# Mutating a minibinder against a Lactobacillaceae N-6 DNA methylase

Target, N-6 DNA methylase from Lactobacillaceae: MIKDIAILVEGSAEEAIIDVLIKFDKLIFSSSRLIDEGPIRIRNASEFERKKLNHRFDKQISVYRILDSKNEKFKIKKEFAFKIDKIISLYTTPEIEMLFITYFGDYGKFTQSQGGKRGIKPSTYCKENYKKYITNVKSYQSVYDFWSQRPDDLVNTIRDYARLSPNDDDDTLLAILK

Starting minibinder: MEPLTPEERAILERLLERVTGPDAERFRAHFERMMEEGDSYEELLRAMRVYFGMPPDEDLAPILR

This is the structural model for those sequences.
Amino acid sequence: MIKDIAILVEGSAEEAIIDVLIKFDKLIFSSSRLIDEGPIRIRNASEFERKKLNHRFDKQISVYRILDSKNEKFKIKKEFAFKIDKIISLYTTPEIEMLFITYFGDYGKFTQSQGGKRGIKPSTYCKENYKKYITNVKSYQSVYDFWSQRPDDLVNTIRDYARLSPNDDDDTLLAILK
Amino acid sequence: MEPLTPEERAILERLLERVTGPDAERFRAHFERMMEEGDSYEELLRAMRVYFGMPPDEDLAPILR
Repeated sequence: MIKDIAILVEGSAEEAIIDVLIKFDKLIFSSSRLIDEGPIRIRNASEFERKKLNHRFDKQISVYRILDSKNEKFKIKKEFAFKIDKIISLYTTPEIEMLFITYFGDYGKFTQSQGGKRGIKPSTYCKENYKKYITNVKSYQSVYDFWSQRPDDLVNTIRDYARLSPNDDDDTLLAILK
Repeated sequence: MEPLTPEERAILERLLERVTGPDAERFRAHFERMMEEGDSYEELLRAMRVYFGMPPDEDLAPILR
């Protein structure tokens, strides 16, 4: 099987969400095209080069980075560039935990409570308001257990969040959903 | 950019003869573009090390025999 997709995630919550989307066949990519058959916990280009690009590939790799909108550089060195087709950043601004807030119908309440620049993080909001449903919003297992029980709701929530957020659709997880 | 010496060109040509496998044609095209863009001998060697799966400072002599 030819592997030509890499999905890079920064944390356990993102990893879990991508794994649910893979398990329930919700991504535009077949899972067999993913170089690790799943998401990859790698933060920067040097680590990616060292750990994943040290193999020969039949096709160039397209890289999708799941980011929380921080300005992070990800530049592949020229000597590795022949292995890379494209690098695309997908943003979860401000945090991936906005998916929980969106799912529970609280997007408007949350954004209004932010009052501009002095709001709480989405993850803190989730911890304070959804503890009954989600033991730990930063835990792989808690996030996976929650969404794997409701994979269609996860997809609909990602679509709802893309519609509600200020990011362009092509710059969010919507870009890789069926 | 400094032109490649004849000695450097000879070494790179010998390394290119060792470029085989499913990604060889893509690498050769990329490598020739690097040469057209005037990349230095050291930059070209780094690309070779990446192709052969070697550390960035490793001696390429074993590839040549």

All structures and binding effects described here were computed, not measured.

## Binder helices 2 and 3 against target E79, F82 and R56

Carrying R46→N, the binder was predicted to bind worse than the starting design, which served as the baseline. In the binder's helix 3, R46 had packed against target E79 and formed a salt bridge with it. The shorter, neutral asparagine only grazed E79, suggesting that this position benefits from reach and positive charge. R46 was kept.

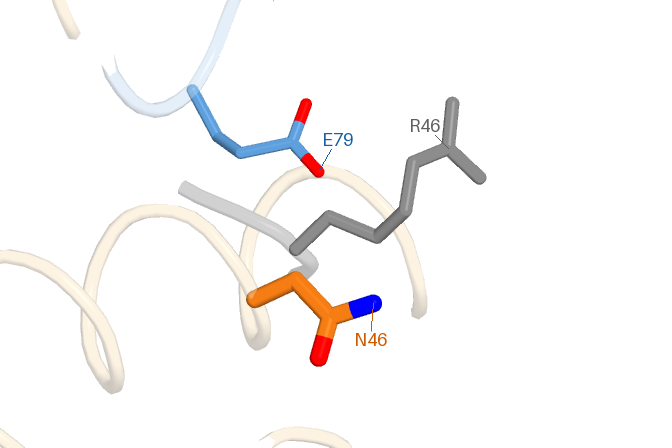
R46→N beside target E79, with the old side chain in gray, the new one in orange and target residues in blue. Only one of the repeated predictions is pictured each time, with dashes for its possible hydrogen bonds; the text goes by what most predictions agree on, which may be fewer bonds.

The D23→E variant gained a great deal of predicted affinity. In the binder's helix 2, D23 had made only marginal contact with target R56, F57 and F82. Glutamate packed against R56 and F82, hydrogen-bonded to the F57 backbone and formed a salt bridge with target K83. Binder Y51 also gained a backbone hydrogen bond to R56. The charge was unchanged, so the extra methylene probably brought the carboxylate within reach of its partners. This variant became the baseline.

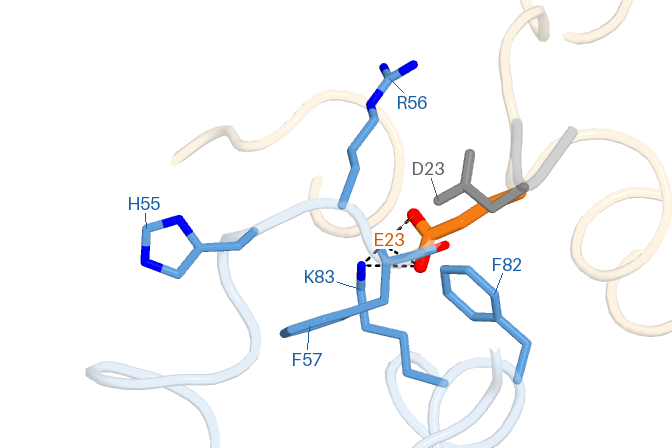
D23→E with target H55, R56, F57, F82 and K83.

F27→I with Y51→H: a far worse binder in the prediction. Binder F27 in helix 2 and Y51 in helix 3 had both rested on target F82, and Y51 had also packed against and hydrogen-bonded to target R56. The variant could not be placed reliably on the target, so its new contacts were unknown. Shrinking the aromatic cover around F82 may have been costly, but the mutations could not be judged separately. Neither was kept.

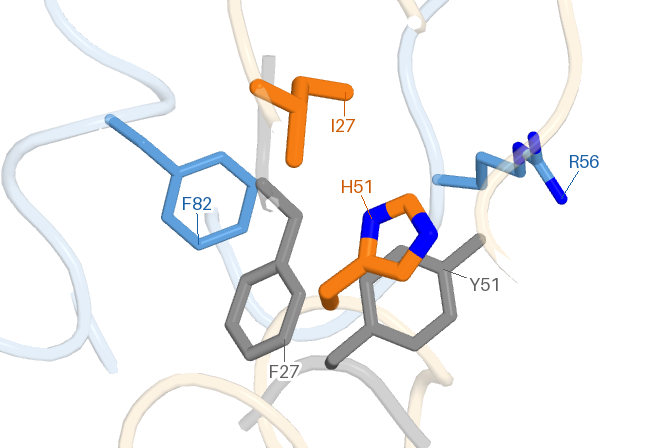
Y51→H and F27→I with target R56 and F82.

## The target helix around K78 and E79

The predicted effect of H30→Y with R46→Q was strongly detrimental. Binder H30, in helix 2, had hydrogen-bonded to the backbone of target K78 and packed on F82. Tyrosine did the same and added packing on target K78 and A81. Q46 still lay against target E79 but could not form a salt bridge. Elsewhere, binder E37 lost its salt bridge to K78, and binder V50 came away from F82. The loss of charge pairing echoed R46→N, although the tyrosine may have contributed too. The baseline stayed.

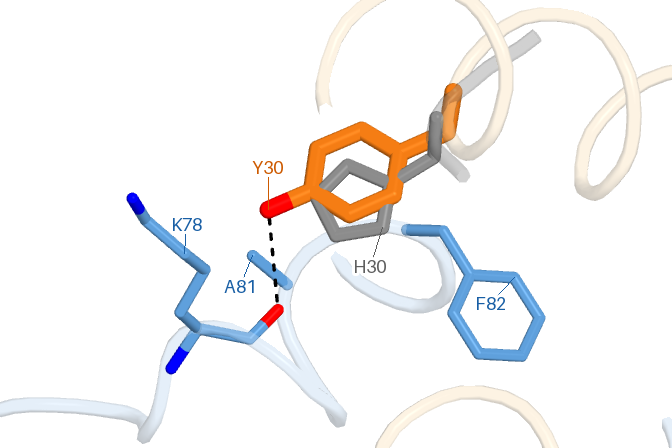
H30→Y with target K78, A81 and F82.

A47→E, when placed in the baseline, shifted predicted binding sharply for the worse and was dropped. The small A47 of binder helix 3 had sat against target E79. No dependable binding arrangement emerged for the variant. A plausible reading is that glutamate crowded a close contact while bringing like charges together.

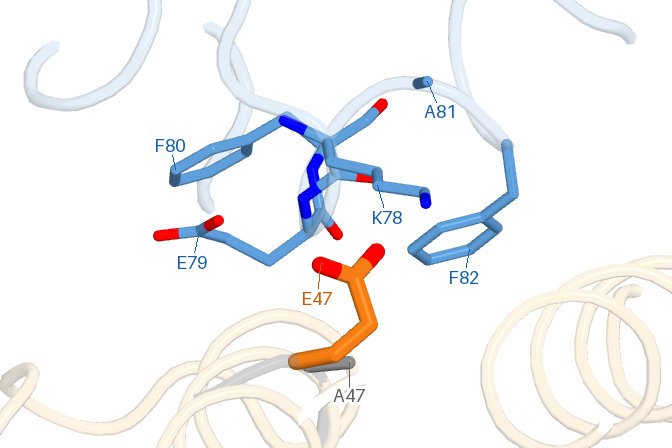
A47→E, laid onto the earlier design's pose, with target K78, E79, F80, A81 and F82.

Carrying E37→W, the binder was expected to bind worse than the baseline. E37, in binder helix 2, had formed a salt bridge with target K78. Tryptophan packed against that lysine instead, but contact with a large ring apparently did not make up for the lost charge pair. E37 was retained.

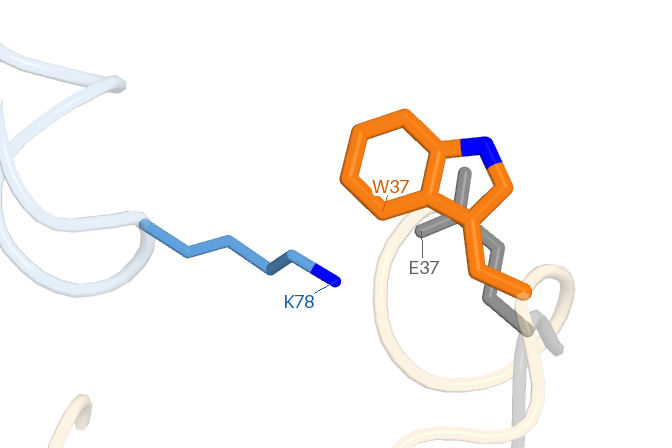
E37→W beside target K78.

## The target loop around F57 and D58

The E23→G variant lost much of its predicted affinity and was set aside. Binder E23's packing, its hydrogen bond to the target F57 backbone and its salt bridge to K83 gave way to a faint contact with target D58. Binder R26 also lost its hydrogen bonds to the F57 and D58 backbone and its packing on target K59. New contacts, from binder P22 to D58, R26 to target Q60 and binder V50 to K83, evidently did not compensate. Besides lacking a side chain, glycine may have loosened helix 2.

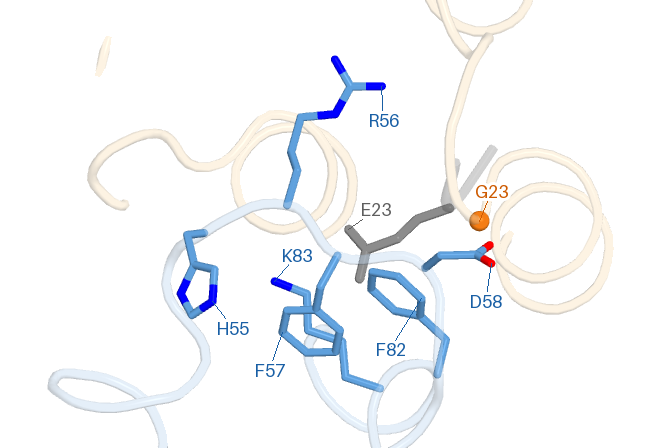
E23→G with target R56, F57, D58, F82 and K83.

## The binder loop facing target K78

D39→H: a worse binder by prediction. D39, in the loop between binder helices 2 and 3, had both packed on target K78 and formed a salt bridge with it. Histidine preserved only the packing, while binder H30 gained contact with the same lysine. As at position 37, K78 seemed to prefer an acidic partner to a ring. D39 stayed.

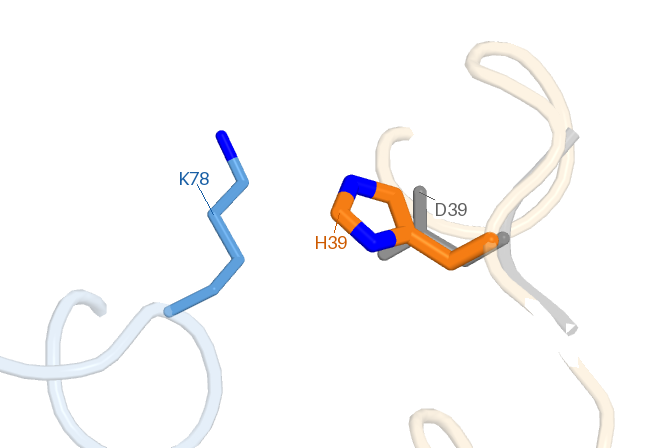
D39→H beside target K78.

## Binder helix 2 and the loop before it

The computed effect of P22→A with E23→R was highly detrimental. Binder P22, just ahead of helix 2, had only brushed target F57 and D58, whereas E23 had been engaged with R56, F57, F82 and K83. The model found no convincing placement for the variant. Arginine near target R56 and K83 would be expected to meet repulsion, though replacing the rigid proline may also have mattered. Both mutations were discarded.

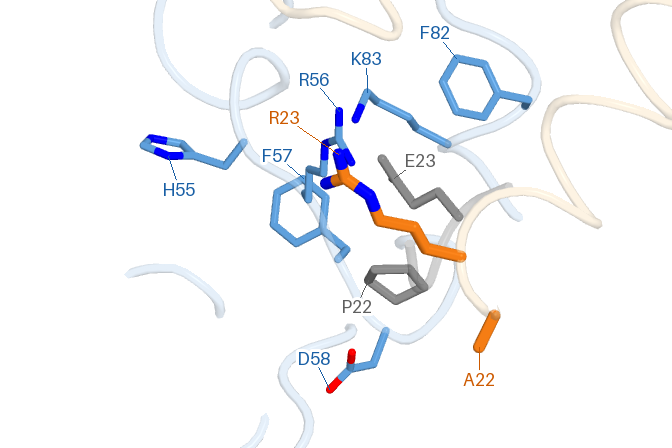
E23→R and P22→A, laid onto the earlier design's pose, with target R56, F57, D58, F82 and K83.

E23→D and H30→Y, when placed together in the baseline, made predicted binding far less favorable. Aspartate formed a salt bridge with target R56 but lacked glutamate's packing and its links to F57 and K83. Y30 reproduced the histidine's contacts with target K78 and F82. Binder R26 again lost its hold on target F57, D58 and K59. Since D23→E alone had given a large predicted gain, reversing it probably explained much of this loss. The baseline was unchanged.

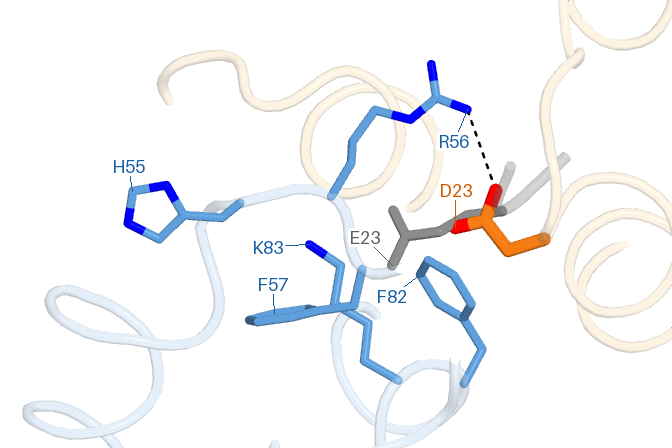
E23→D with target H55, R56, F57, F82 and K83.

Carrying T20→D and H30→Y, the binder bound worse than the baseline in the model. In the binder loop before helix 2, T20's backbone hydrogen bond to target R56 gave way to a salt bridge from aspartate. Y30 kept the histidine's contacts and added target A81. Binder E23 shifted its packing from R56 to target F57, binder V50 gained contact with target K83, and binder R26 lost its hydrogen bonds to the target backbone. The new salt bridge thus came with a rearrangement that could not be assigned to either mutation. Neither was carried forward.

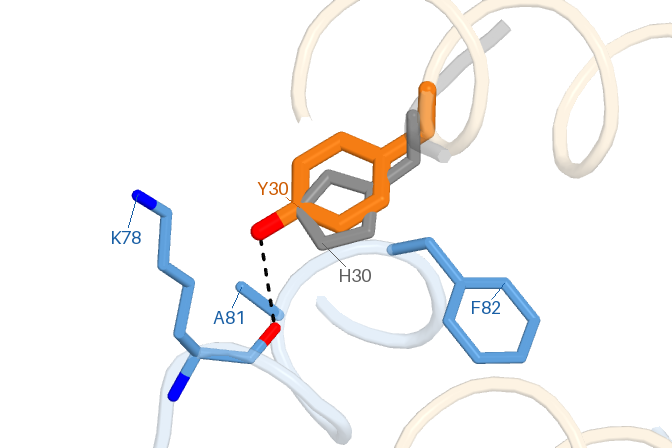
H30→Y with target K78, A81 and F82.

The R26→F variant gained predicted affinity and became the baseline. R26, in binder helix 2, had hydrogen-bonded to the backbone of target F57 and D58 and packed on K59 and Q60. Phenylalanine gave up the hydrogen bonds, kept the packing and also reached target F82. Binder T20 lost its backbone hydrogen bond to target R56, and binder Y51 stopped packing on that arginine. A nonpolar ring may have suited this spot better than a flexible positive side chain close to K59, since hydrogen bonds exposed to water often contribute little.

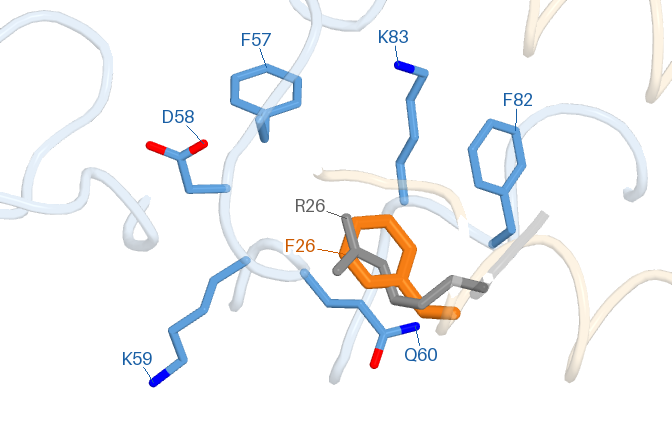
R26→F with target F57, D58, K59, Q60 and F82.

E23→S: a much worse binder, as modelled. Serine preserved the hydrogen bond to the target F57 backbone but lost the K83 salt bridge and the packing on R56 and F82. Binder F26 also came away from target K59 and F82. Binder H30 gained packing on target K78, and binder Y51 exchanged its backbone hydrogen bond to R56 for another hydrogen bond to that residue. Hydrogen bonding alone thus seemed insufficient at position 23, and glutamate was kept.

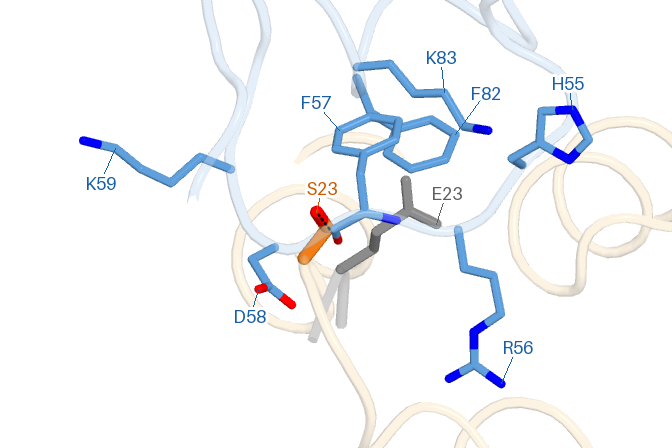
E23→S with target R56, F57, K59, F82 and K83.

## Around binder helix 3, from target K78 to the R56 loop

The effect of E37→K with F52→S on predicted binding was severely detrimental. Lysine at binder position 37 lost the salt bridge to target K78 and made no lasting target contact. Binder E43 paired with K78 instead, while binder M34 lost its packing there. At position 52 in helix 3, phenylalanine and serine alike only skimmed target R56. The charge reversal was a likely contributor, but F52 may also have supported the binder's own fold. Neither mutation was retained.

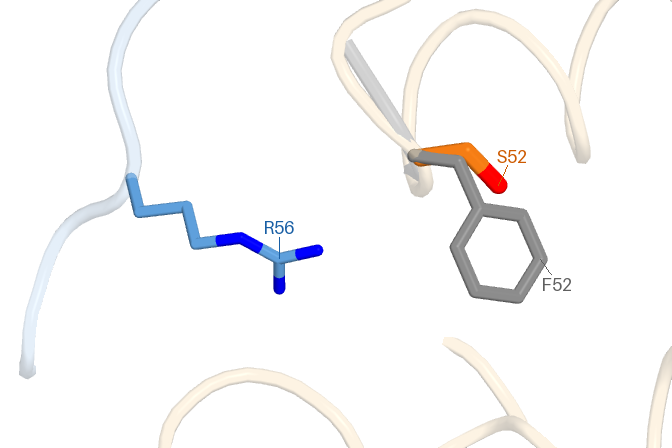
F52→S beside target R56.

H30→Y and V50→D, when introduced into the baseline, shifted predicted binding very unfavorably. V50, in binder helix 3, had packed against target E79, F80 and F82, and H30 had contacted K78 and F82. The variant gave no trustworthy model of the complex. Other variants with Y30 had still docked, which cast suspicion on placing aspartate among aromatic rings and next to an acid, although V50→D was not tested alone. The baseline remained.

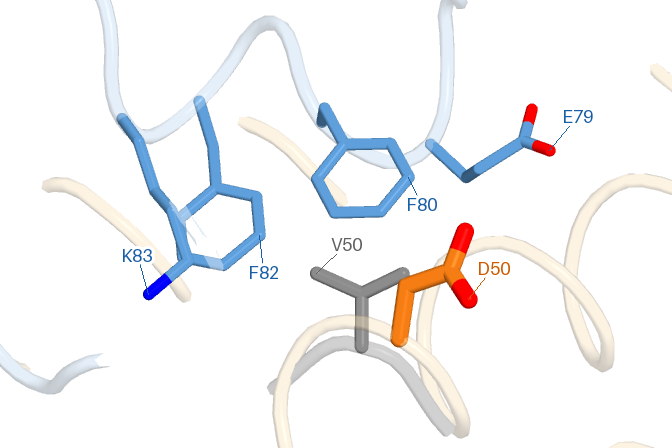
V50→D, laid onto the earlier design's pose, with target E79, F80, F82 and K83.

Carrying Y51→F and G53→L, the binder was predicted to bind better than the baseline. F51 preserved the tyrosine's packing on target F82 and its backbone hydrogen bond to R56, which needs no side-chain hydroxyl. In the binder loop after helix 3, G53 had made no persistent target contact, whereas leucine packed against target N54, H55 and R56. Binder E23 also gained a salt bridge to R56. The leucine's added surface offered the most direct explanation, but the mutations were not tested separately. Both were carried forward.

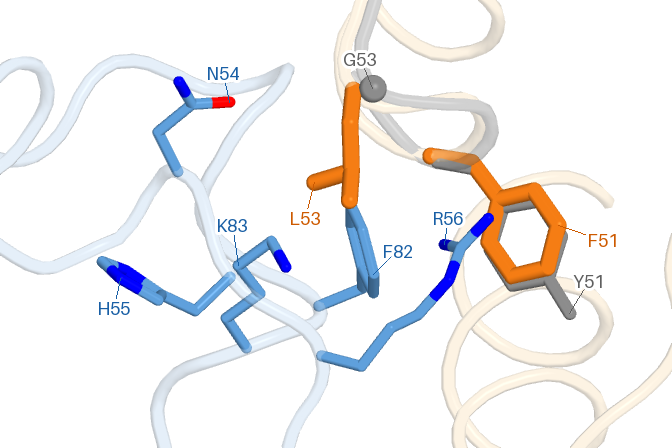
Y51→F and G53→L with target N54, H55, R56, F82 and K83.

## What the predictions favor for this target

The best design combined D23→E, R26→F, Y51→F and G53→L. Its interface was modelled with confidence, and it was predicted to bind far better than the starting design.

Final minibinder: MEPLTPEERAILERLLERVTGPEAEFFRAHFERMMEEGDSYEELLRAMRVFFLMPPDEDLAPILR

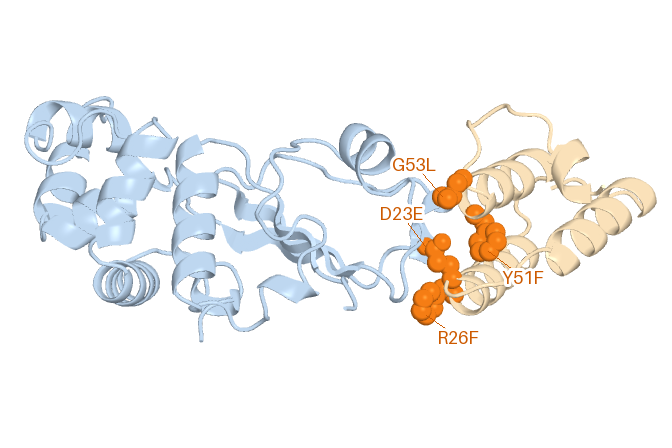
The whole final complex, with the target in pale blue, the binder in pale orange and the side chains that differ from the start as orange spheres.

The predictions favored a largely nonpolar cover for target F82, supplied by binder F27, H30, V50 and F51. Along the target's N54–Q60 loop, they favored phenylalanine at binder position 26 and, in combination with F51, leucine at 53. Around this center they favored complementary charges: glutamate at 23 reaching target R56 and K83, acids at 37 and 39 for target K78, and arginine at 46 for target E79, with a small alanine beside it at 47.

The predictions argued against shortening E23, replacing the salt-bridging residues with neutral ones, and putting an acid at 47. From paired mutations only, they also cautioned against positive charge at 23 or 37, an acid at 20 or 50, tyrosine at 30, and smaller side chains at 27, 51 and 52.